# Fitting a minibinder to a methyltransferase-type DNA-binding domain

The binder covers a mostly helical surface, where the start of the target's chain lies beside another helix and its flanking loops. Hydrophobic side chains share this patch with arginines, histidines, a glutamate and exposed backbone groups. The target is a bacterial methylated-DNA-[protein]-cysteine S-methyltransferase DNA binding domain-containing protein.

Target sequence: MILTVVSQIPYAKVATYGQIARLAGLPQHARLVGRVLSHLEENTDIPWYRVINAQAKISLNKLDSSGQNIQQQKLIQEGIVLDGDRVDLKRYQWDGWV

Starting minibinder, 64 residues: HLSEEEQFEILVKLFLEFGEGEPPEIYPPVFLLVKEQVRGKGVSLEVIKKAYERFLEIKRKENQ

The predicted pose of the binder on its target:
Amino acid sequence: MILTVVSQIPYAKVATYGQIARLAGLPQHARLVGRVLSHLEENTDIPWYRVINAQAKISLNKLDSSGQNIQQQKLIQEGIVLDGDRVDLKRYQWDGWV
Amino acid sequence: HLSEEEQFEILVKLFLEFGEGEPPEIYPPVFLLVKEQVRGKGVSLEVIKKAYERFLEIKRKENQ
């Protein structure tokens, strides 16, 4: 459902909360996607960090022990180039089907 | 190790959080989402159903 859709986002690609909600059969319920992702355990293998808001911004405020944004660091580790706190959707957005 | 009573209380809170601000037609999908969230964690379907029934009861009283 939501987690199954999120797990299908390819490496080095991103999706918006609204895109995930639509693909999960829950259009108009992007906030529910955020709640589901926020309850994942720290050691999850679900790629929650590949989900961003409609403004292409990193929206989760989880920081690591050094004060760095965890979502930002995970995206950088996959080779995604950030422009400040934004991701270039034309370059990185998942087309929604694999 | 969580007891069934502790699992029930946690699940009711999770249902309330997932269902916050949602219309009642979304509640059945919320049940499936919670079930997916706890898959493989030793939580029985019976406990999930009991927590969902309590969540529905709470929402009914809020709408009265």

All structures and outcomes here come from computational predictions of the interface, not from measurements. Each step makes several replacements in the parent sequence, meaning the best design so far.

## Step 1

Problem: Could Phe18→Tyr, Glu20→Pro, Glu36→Gln and Gln37→Phe cost the binder some of its grip?

Solution: Yes, the predicted grip loosens, so the parent sequence stays. Phe18, in the binder's first helix, rests against target Leu32, Arg35, Val36 and His39. Tyrosine brings a hydroxyl to this partly greasy site, and proline may distort the helix. The variant cannot be placed reliably, so both explanations are inferences.

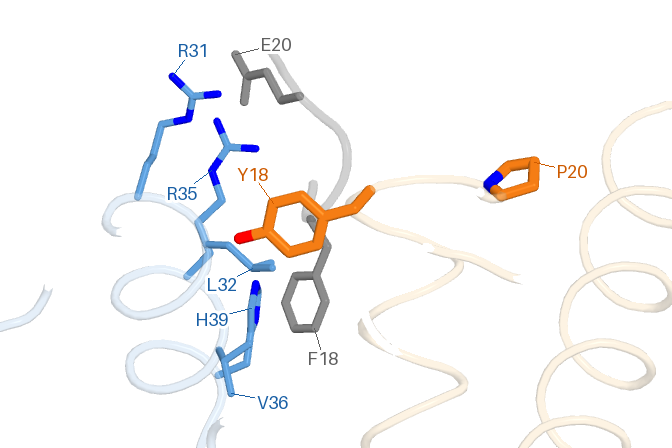
Phe18→Tyr and Glu20→Pro near target Leu32, Arg35 and His39, with old side chains gray, new ones orange and target residues blue. Only one of the repeated predictions is pictured each time, with dashes for its possible hydrogen bonds; only those that persist from model to model count as bonds in the text.

## Step 2

Problem: Are Leu33→Met, Glu36→Asp and Lys41→Thr harmful or helpful to the complex?

Solution: Harmful, by prediction, and they are dropped. From the binder's second helix, Glu36 hydrogen-bonds to target Thr4 and the backbone of target Met1, while the loop residue Lys41 pairs with target Glu41. The new geometry is uncertain, but aspartate may fall short, and threonine cannot form a salt bridge.

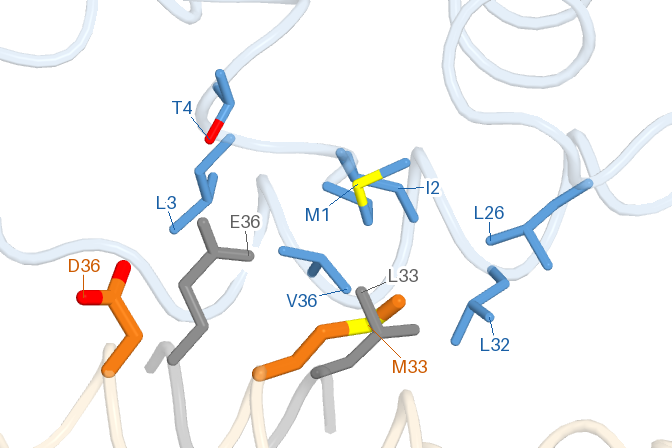
Leu33→Met and Glu36→Asp near target Met1, Ile2, Thr4 and Leu32.

## Step 3

Problem: Are Glu17→Val, Gln37→Leu and Lys41→Tyr neutral as far as binding goes?

Solution: No, they are predicted to be detrimental, and none is kept. Binder Glu17 hydrogen-bonds to target His39, which valine's side chain cannot do, and tyrosine removes the charge facing target Glu41. Either loss could matter, though no dependable structure shows which.

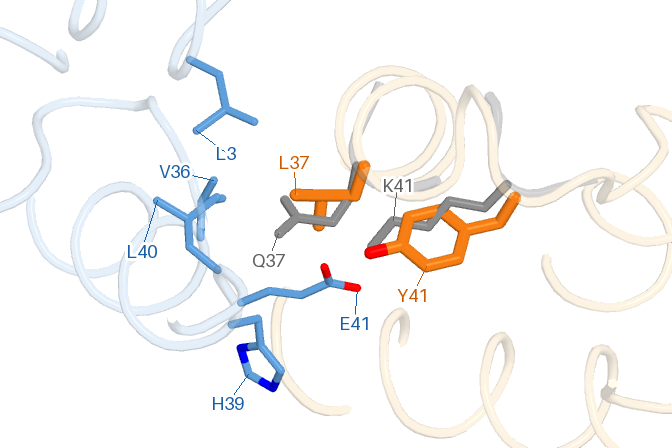
Gln37→Leu and Lys41→Tyr, overlaid on the parent's pose, near target His39, Leu40 and Glu41.

## Step 4

Problem: How do Phe18→Met, Ile26→Glu and Lys35→Met change affinity for the target?

Solution: They are expected to lower it, so the parent sequence stands. A flexible chain replaces the binder's Phe18 ring, and a charge replaces Ile26, which leans on target His29. Binder Lys35 has no steady partner on the target. Poorer packing is plausible, but the new contacts are unresolved.

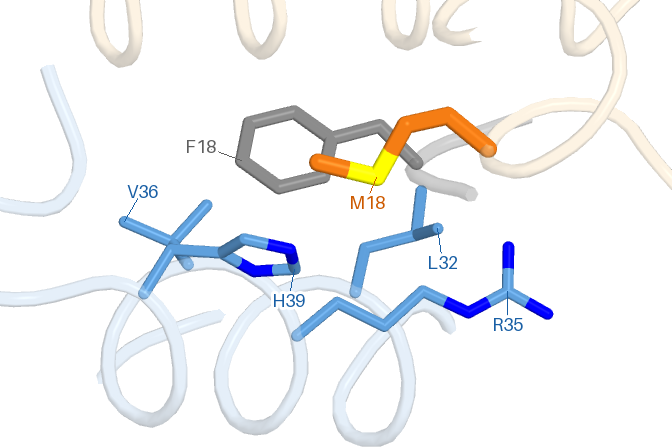
Phe18→Met near target Leu32, Arg35, Val36 and His39.

## Step 5

Problem: Suppose the binder takes on Leu14→Val, Phe18→Leu and Glu20→Phe. What happens to its binding?

Solution: It is predicted to weaken, and the set is discarded. Binder Leu14 and Phe18 both touch target His39, and Glu20 has a backbone hydrogen bond with target Arg35. Altering all three may spoil the first helix's fit, but with no settled pose, no single replacement can be blamed.

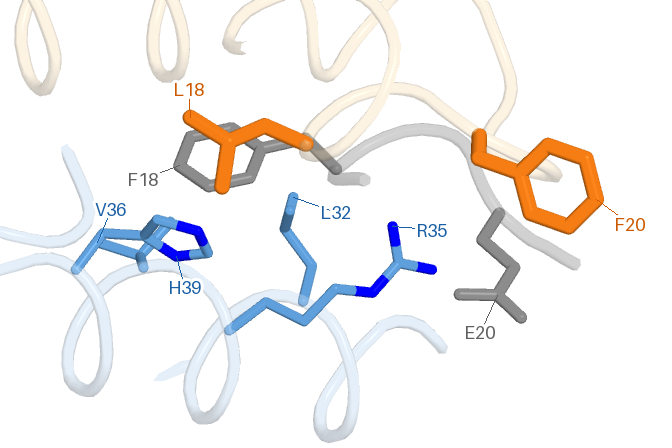
Phe18→Leu and Glu20→Phe near target Leu32, Arg35, Val36 and His39.

## Step 6

Problem: Could Phe18→Ala, Glu20→Ala and Glu36→Ile cost the binder some of its grip?

Solution: Yes, the modelled grip loosens, and the parent sequence remains. Alanine strips away most of the bulk facing target Leu32 and Val36, while isoleucine cannot reproduce glutamate's hydrogen bonds to target Met1 and Thr4. These are likely costs, although the variant's placement is unclear.

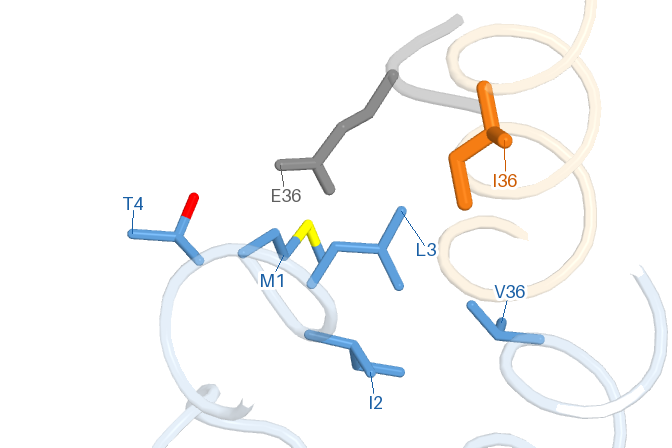
Glu36→Ile, overlaid on the parent's pose, near target Met1, Leu3 and Thr4.

## Step 7

Problem: Are Leu33→Asn, Gln37→Leu and Val38→Ile harmful or helpful to the complex?

Solution: Harmful in the model, so nothing carries forward. Binder Leu33 nestles against target Met1, Ile2 and Leu32, whereas Gln37 only grazes the target and Val38 makes no lasting contact. No trustworthy pose emerges, but asparagine, short and a poor helix former, may surrender that packing without compensation.

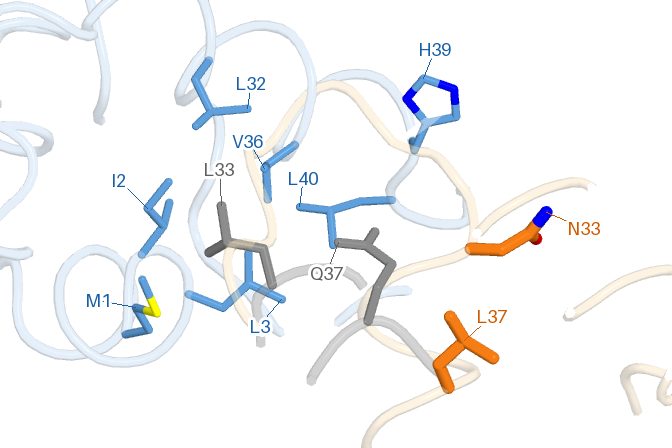
Leu33→Asn and Gln37→Leu, overlaid on the parent's pose, near target Ile2, Leu32 and Leu40.

## Step 8

Problem: Are Ile26→Glu, Pro29→Tyr and Lys49→Glu neutral for binding?

Solution: No, the computed effect is detrimental, and the parent sequence is retained. Binder Ile26 meets target His29, and binder Pro29 meets target Leu26; Lys49, in the third helix, has no steady target contact. A charge and a bulky ring may disturb this packing, though the resulting arrangement is unknown.

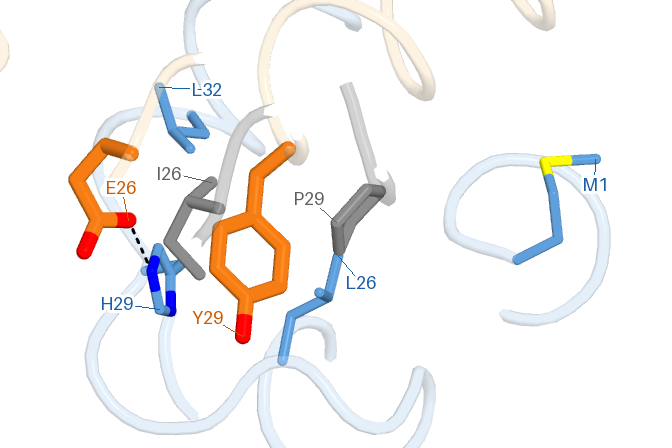
Ile26→Glu and Pro29→Tyr near target Leu26 and His29.

## Step 9

Problem: How do Glu17→Lys, Phe18→Val and Leu33→Arg change affinity?

Solution: They lower the predicted affinity and are set aside. Without a reliable pose, the old contacts offer the only clues. Lysine could be repelled by target Arg35, valine offers less packing surface than phenylalanine, and arginine brings positive charge toward the target's amino terminus.

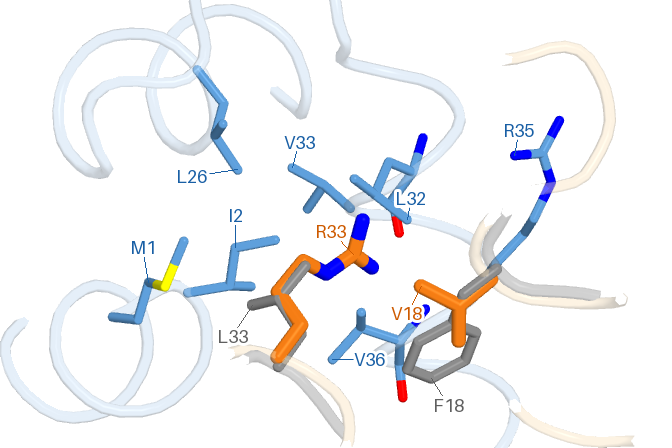
Phe18→Val and Leu33→Arg, overlaid on the parent's pose, near target Met1, Leu32 and Arg35.

## Step 10

Problem: Suppose Glu17→Asp, Gly21→Asp and Pro29→Thr are introduced. What happens to binding?

Solution: It is predicted to improve, and this variant becomes the parent sequence. Binder Asp17 keeps the hydrogen bond to target His39 and adds a salt bridge and a backbone hydrogen bond with target Arg35. In the binder's loop, Asp21 brushes target Arg31 and Arg35, where glycine has no steady contact. Thr29 touches target Leu26 as proline does, and the unchanged Gln37 gains a hydrogen bond to the backbone of target Val36. Better charge matching around the arginines may explain the gain, but no replacement is tested alone.

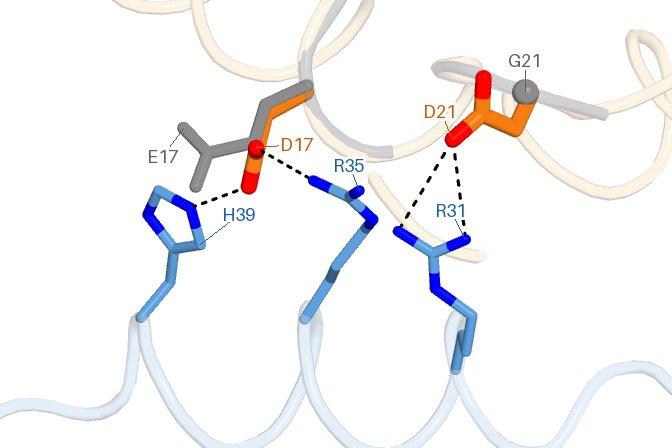
Glu17→Asp and Gly21→Asp near target Arg31, Arg35 and His39.

## Step 11

Problem: Could Leu14→Pro, Asp17→Pro, Glu22→Phe and Gln37→Gly cost the binder some of its grip?

Solution: Yes, the predicted grip loosens greatly, and all four are rejected. Two prolines probably disrupt the helix facing target Arg35 and His39, and glycine may destabilize the second helix. The side chains that hydrogen-bond to target His29 and Val36 also disappear, and no clear binding mode remains.

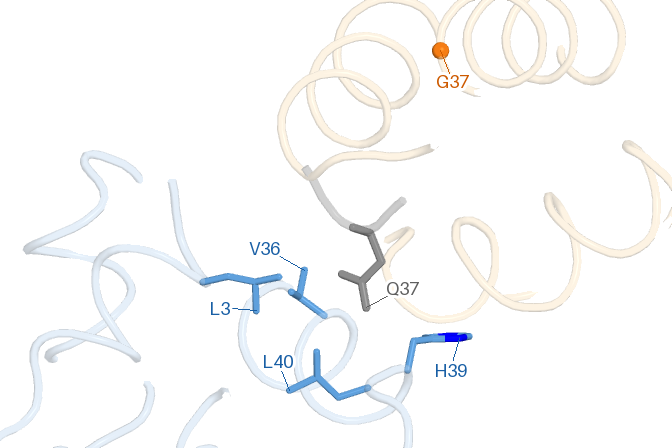
Gln37→Gly, overlaid on the parent's pose, near target Val36, His39 and Leu40.

## Step 12

Problem: Are Glu20→Thr, Leu33→Met and Glu36→Asp harmful or helpful to the complex?

Solution: Harmful, the prediction says, leaving the parent sequence unchanged. Binder Glu20 now forms a salt bridge with target Arg35, which threonine cannot maintain. The other two replacements repeat those in step 2 and may fit poorly against the start of the target's chain, though their contacts are again undetermined.

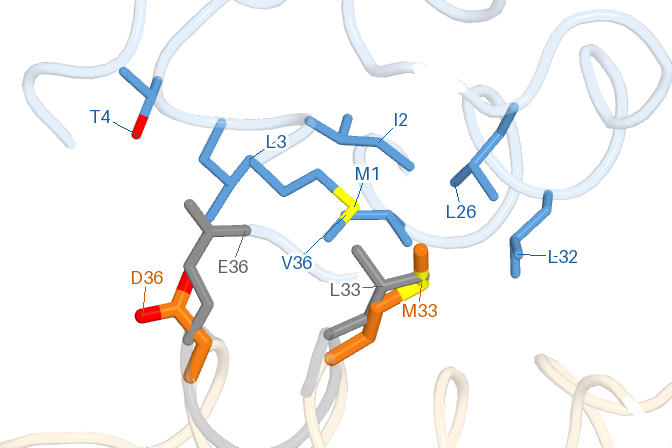
Leu33→Met and Glu36→Asp near target Met1, Ile2, Leu3 and Thr4.

## Step 13

Problem: Are Glu20→Asp, Glu36→Trp and Gln37→Leu neutral as far as binding goes?

Solution: No, they are predicted to be strongly detrimental and are not adopted. Tryptophan puts a large ring where a carboxylate bonds to target Met1 and Thr4, making it a reasonable suspect. However, aspartate also shortens the reach toward target Arg35, and leucine gives up the hydrogen bond to target Val36. The pose is too uncertain to separate these effects.

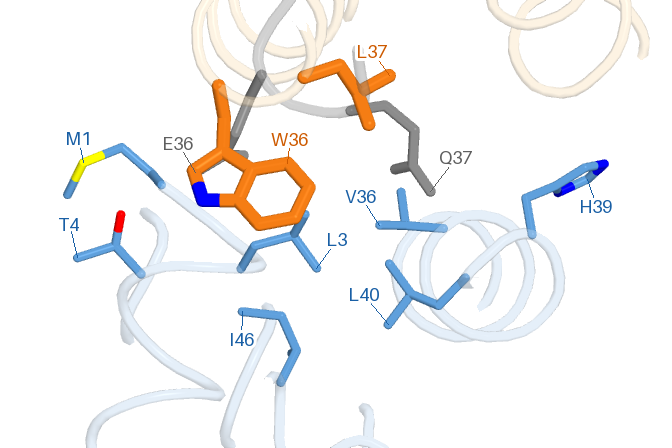
Glu36→Trp and Gln37→Leu near target Met1, Leu3, Thr4 and Leu40.

## Step 14

Problem: How do Leu14→Ile, Gln37→Leu and Lys41→Arg change affinity?

Solution: They raise the predicted affinity greatly, giving a new parent sequence. Binder Leu37 trades glutamine's hydrogen bond for packing against target His39 and Leu40. Arg41 preserves the salt bridge to target Glu41 and also lies against it, while Ile14 maintains contact with target His39. Binder Glu36 gains a hydrogen bond to the backbone of target Leu3.

The added packing plausibly helps, though the credit belongs to the set. Gln37→Leu also appears in steps 3, 7 and 13, where its companions may have masked a benefit.

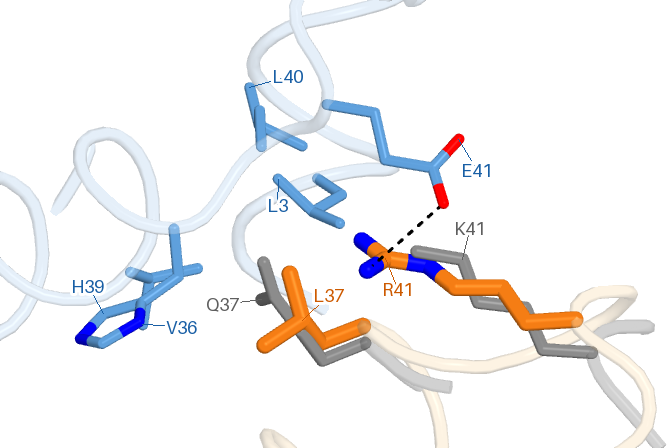
Gln37→Leu and Lys41→Arg near target His39, Leu40 and Glu41.

## Step 15

Problem: Suppose the binder receives Asp17→Trp, Glu22→Asn and Leu33→Tyr. What happens to its binding?

Solution: It is expected to weaken sharply, so the parent sequence holds. Tryptophan removes the carboxylate linking target Arg35 and His39, asparagine may not reach target His29, and tyrosine may crowd leucine's site beside target Ile2, Leu32 and Val36. There is no firm structure to confirm this.

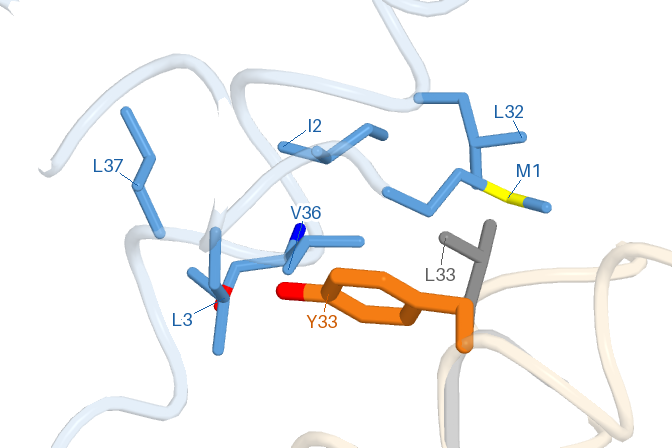
Leu33→Tyr, overlaid on the parent's pose, near target Met1, Ile2, Leu32 and Val36.

## Step 16

Problem: Could Asp17→Trp, Glu36→Val and Arg41→Ile cost the binder some of its grip?

Solution: Yes, the computed grip loosens greatly, and the variant is dropped. Binder Asp17 and Arg41 form salt bridges with target Arg35 and Glu41, respectively, and Glu36 bonds to the target backbone from Met1 through Thr4. Hydrophobic side chains cannot supply these interactions, which may be why no convincing pose appears.

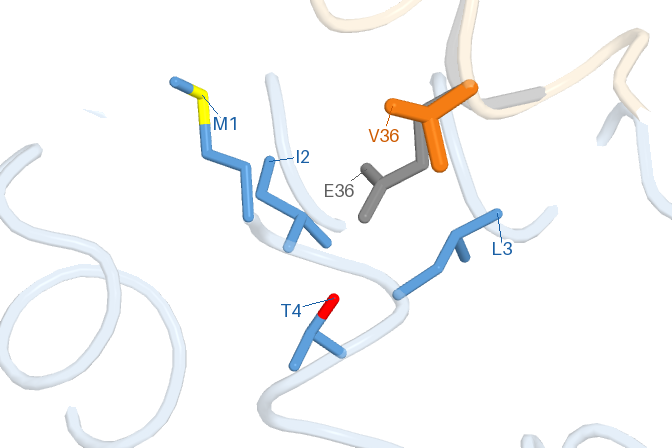
Glu36→Val, overlaid on the parent's pose, near target Met1, Ile2, Leu3 and Thr4.

## Step 17

Problem: Are Ile10→Arg, Phe18→Leu, Leu33→Glu and Lys35→Leu harmful or helpful to the complex?

Solution: Helpful, by prediction, and all four are kept. Binder Glu33 gives up some of leucine's packing but still touches target Ile2 and hydrogen-bonds to the backbone of target Met1 and Ile2. The start of a helix exposes backbone NH groups, which probably suit a carboxylate. Leu18 retains contact with target Leu32, Arg35 and Val36, though not His39.

Elsewhere, binder Asp21 gains a salt bridge with target Arg35, and binder Leu37 reaches target Leu3. Binder Leu32 loses touch with target Met1, and Glu36 loses its bond to the backbone of target Ile2. Positions 10 and 35 of the binder have no steady target contact before or after, so contacts cannot explain any part they play.

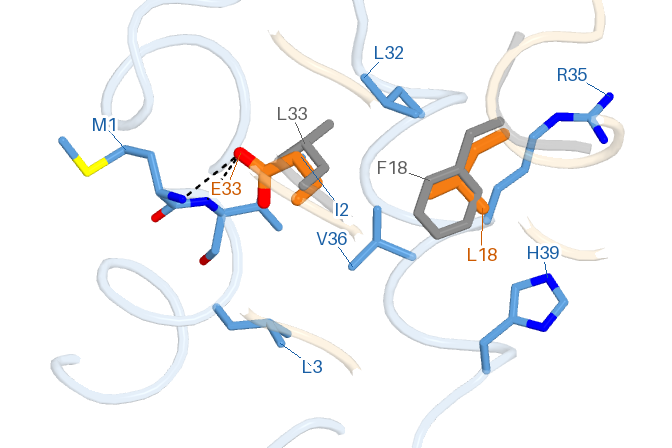
Leu33→Glu and Phe18→Leu near target Met1, Ile2, Leu32, Arg35 and Val36.

## What this target wants from a binder

The design from step 17 is the best overall, with a confidently modelled interface and far better predicted binding than the start.

Final sequence: HLSEEEQFERLVKIFLDLGEDEPPEIYPTVFLEVLELVRGRGVSLEVIKKAYERFLEIKRKENQ

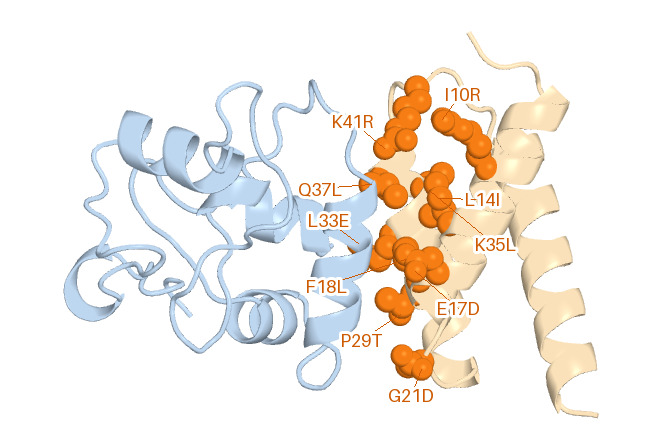
The final complex, with the target pale blue, the binder pale orange and side chains that differ from the start as orange spheres.

The predictions favor acidic side chains at two sites. Binder Glu33 and Glu36 cap the exposed backbone at the start of the target's chain. Binder Asp17 engages target Arg35 and His39, while Asp21 pairs with target Arg31 and Arg35. Opposite target Glu41, the favored charge is positive, supplied by binder Arg41.

For packing, they favor medium-sized aliphatic side chains: binder Leu18 against target Leu32 and Val36, binder Leu37 against target Leu3, His39 and Leu40, and binder Ile14 against target His39. Binder Glu22 and Ile26 hold target His29, Glu20 lies along target Arg35, and Thr29 covers target Leu26.

They disfavor sets that put proline in the first helix, remove the acid at binder position 17 or the positive charge at 41, or replace binder Glu20, Glu22, Ile26 or Glu36. These lessons all come from grouped replacements, so a losing set does not rule out each member: leucines at binder positions 18 and 37 appear both in weaker predicted complexes and in the best one.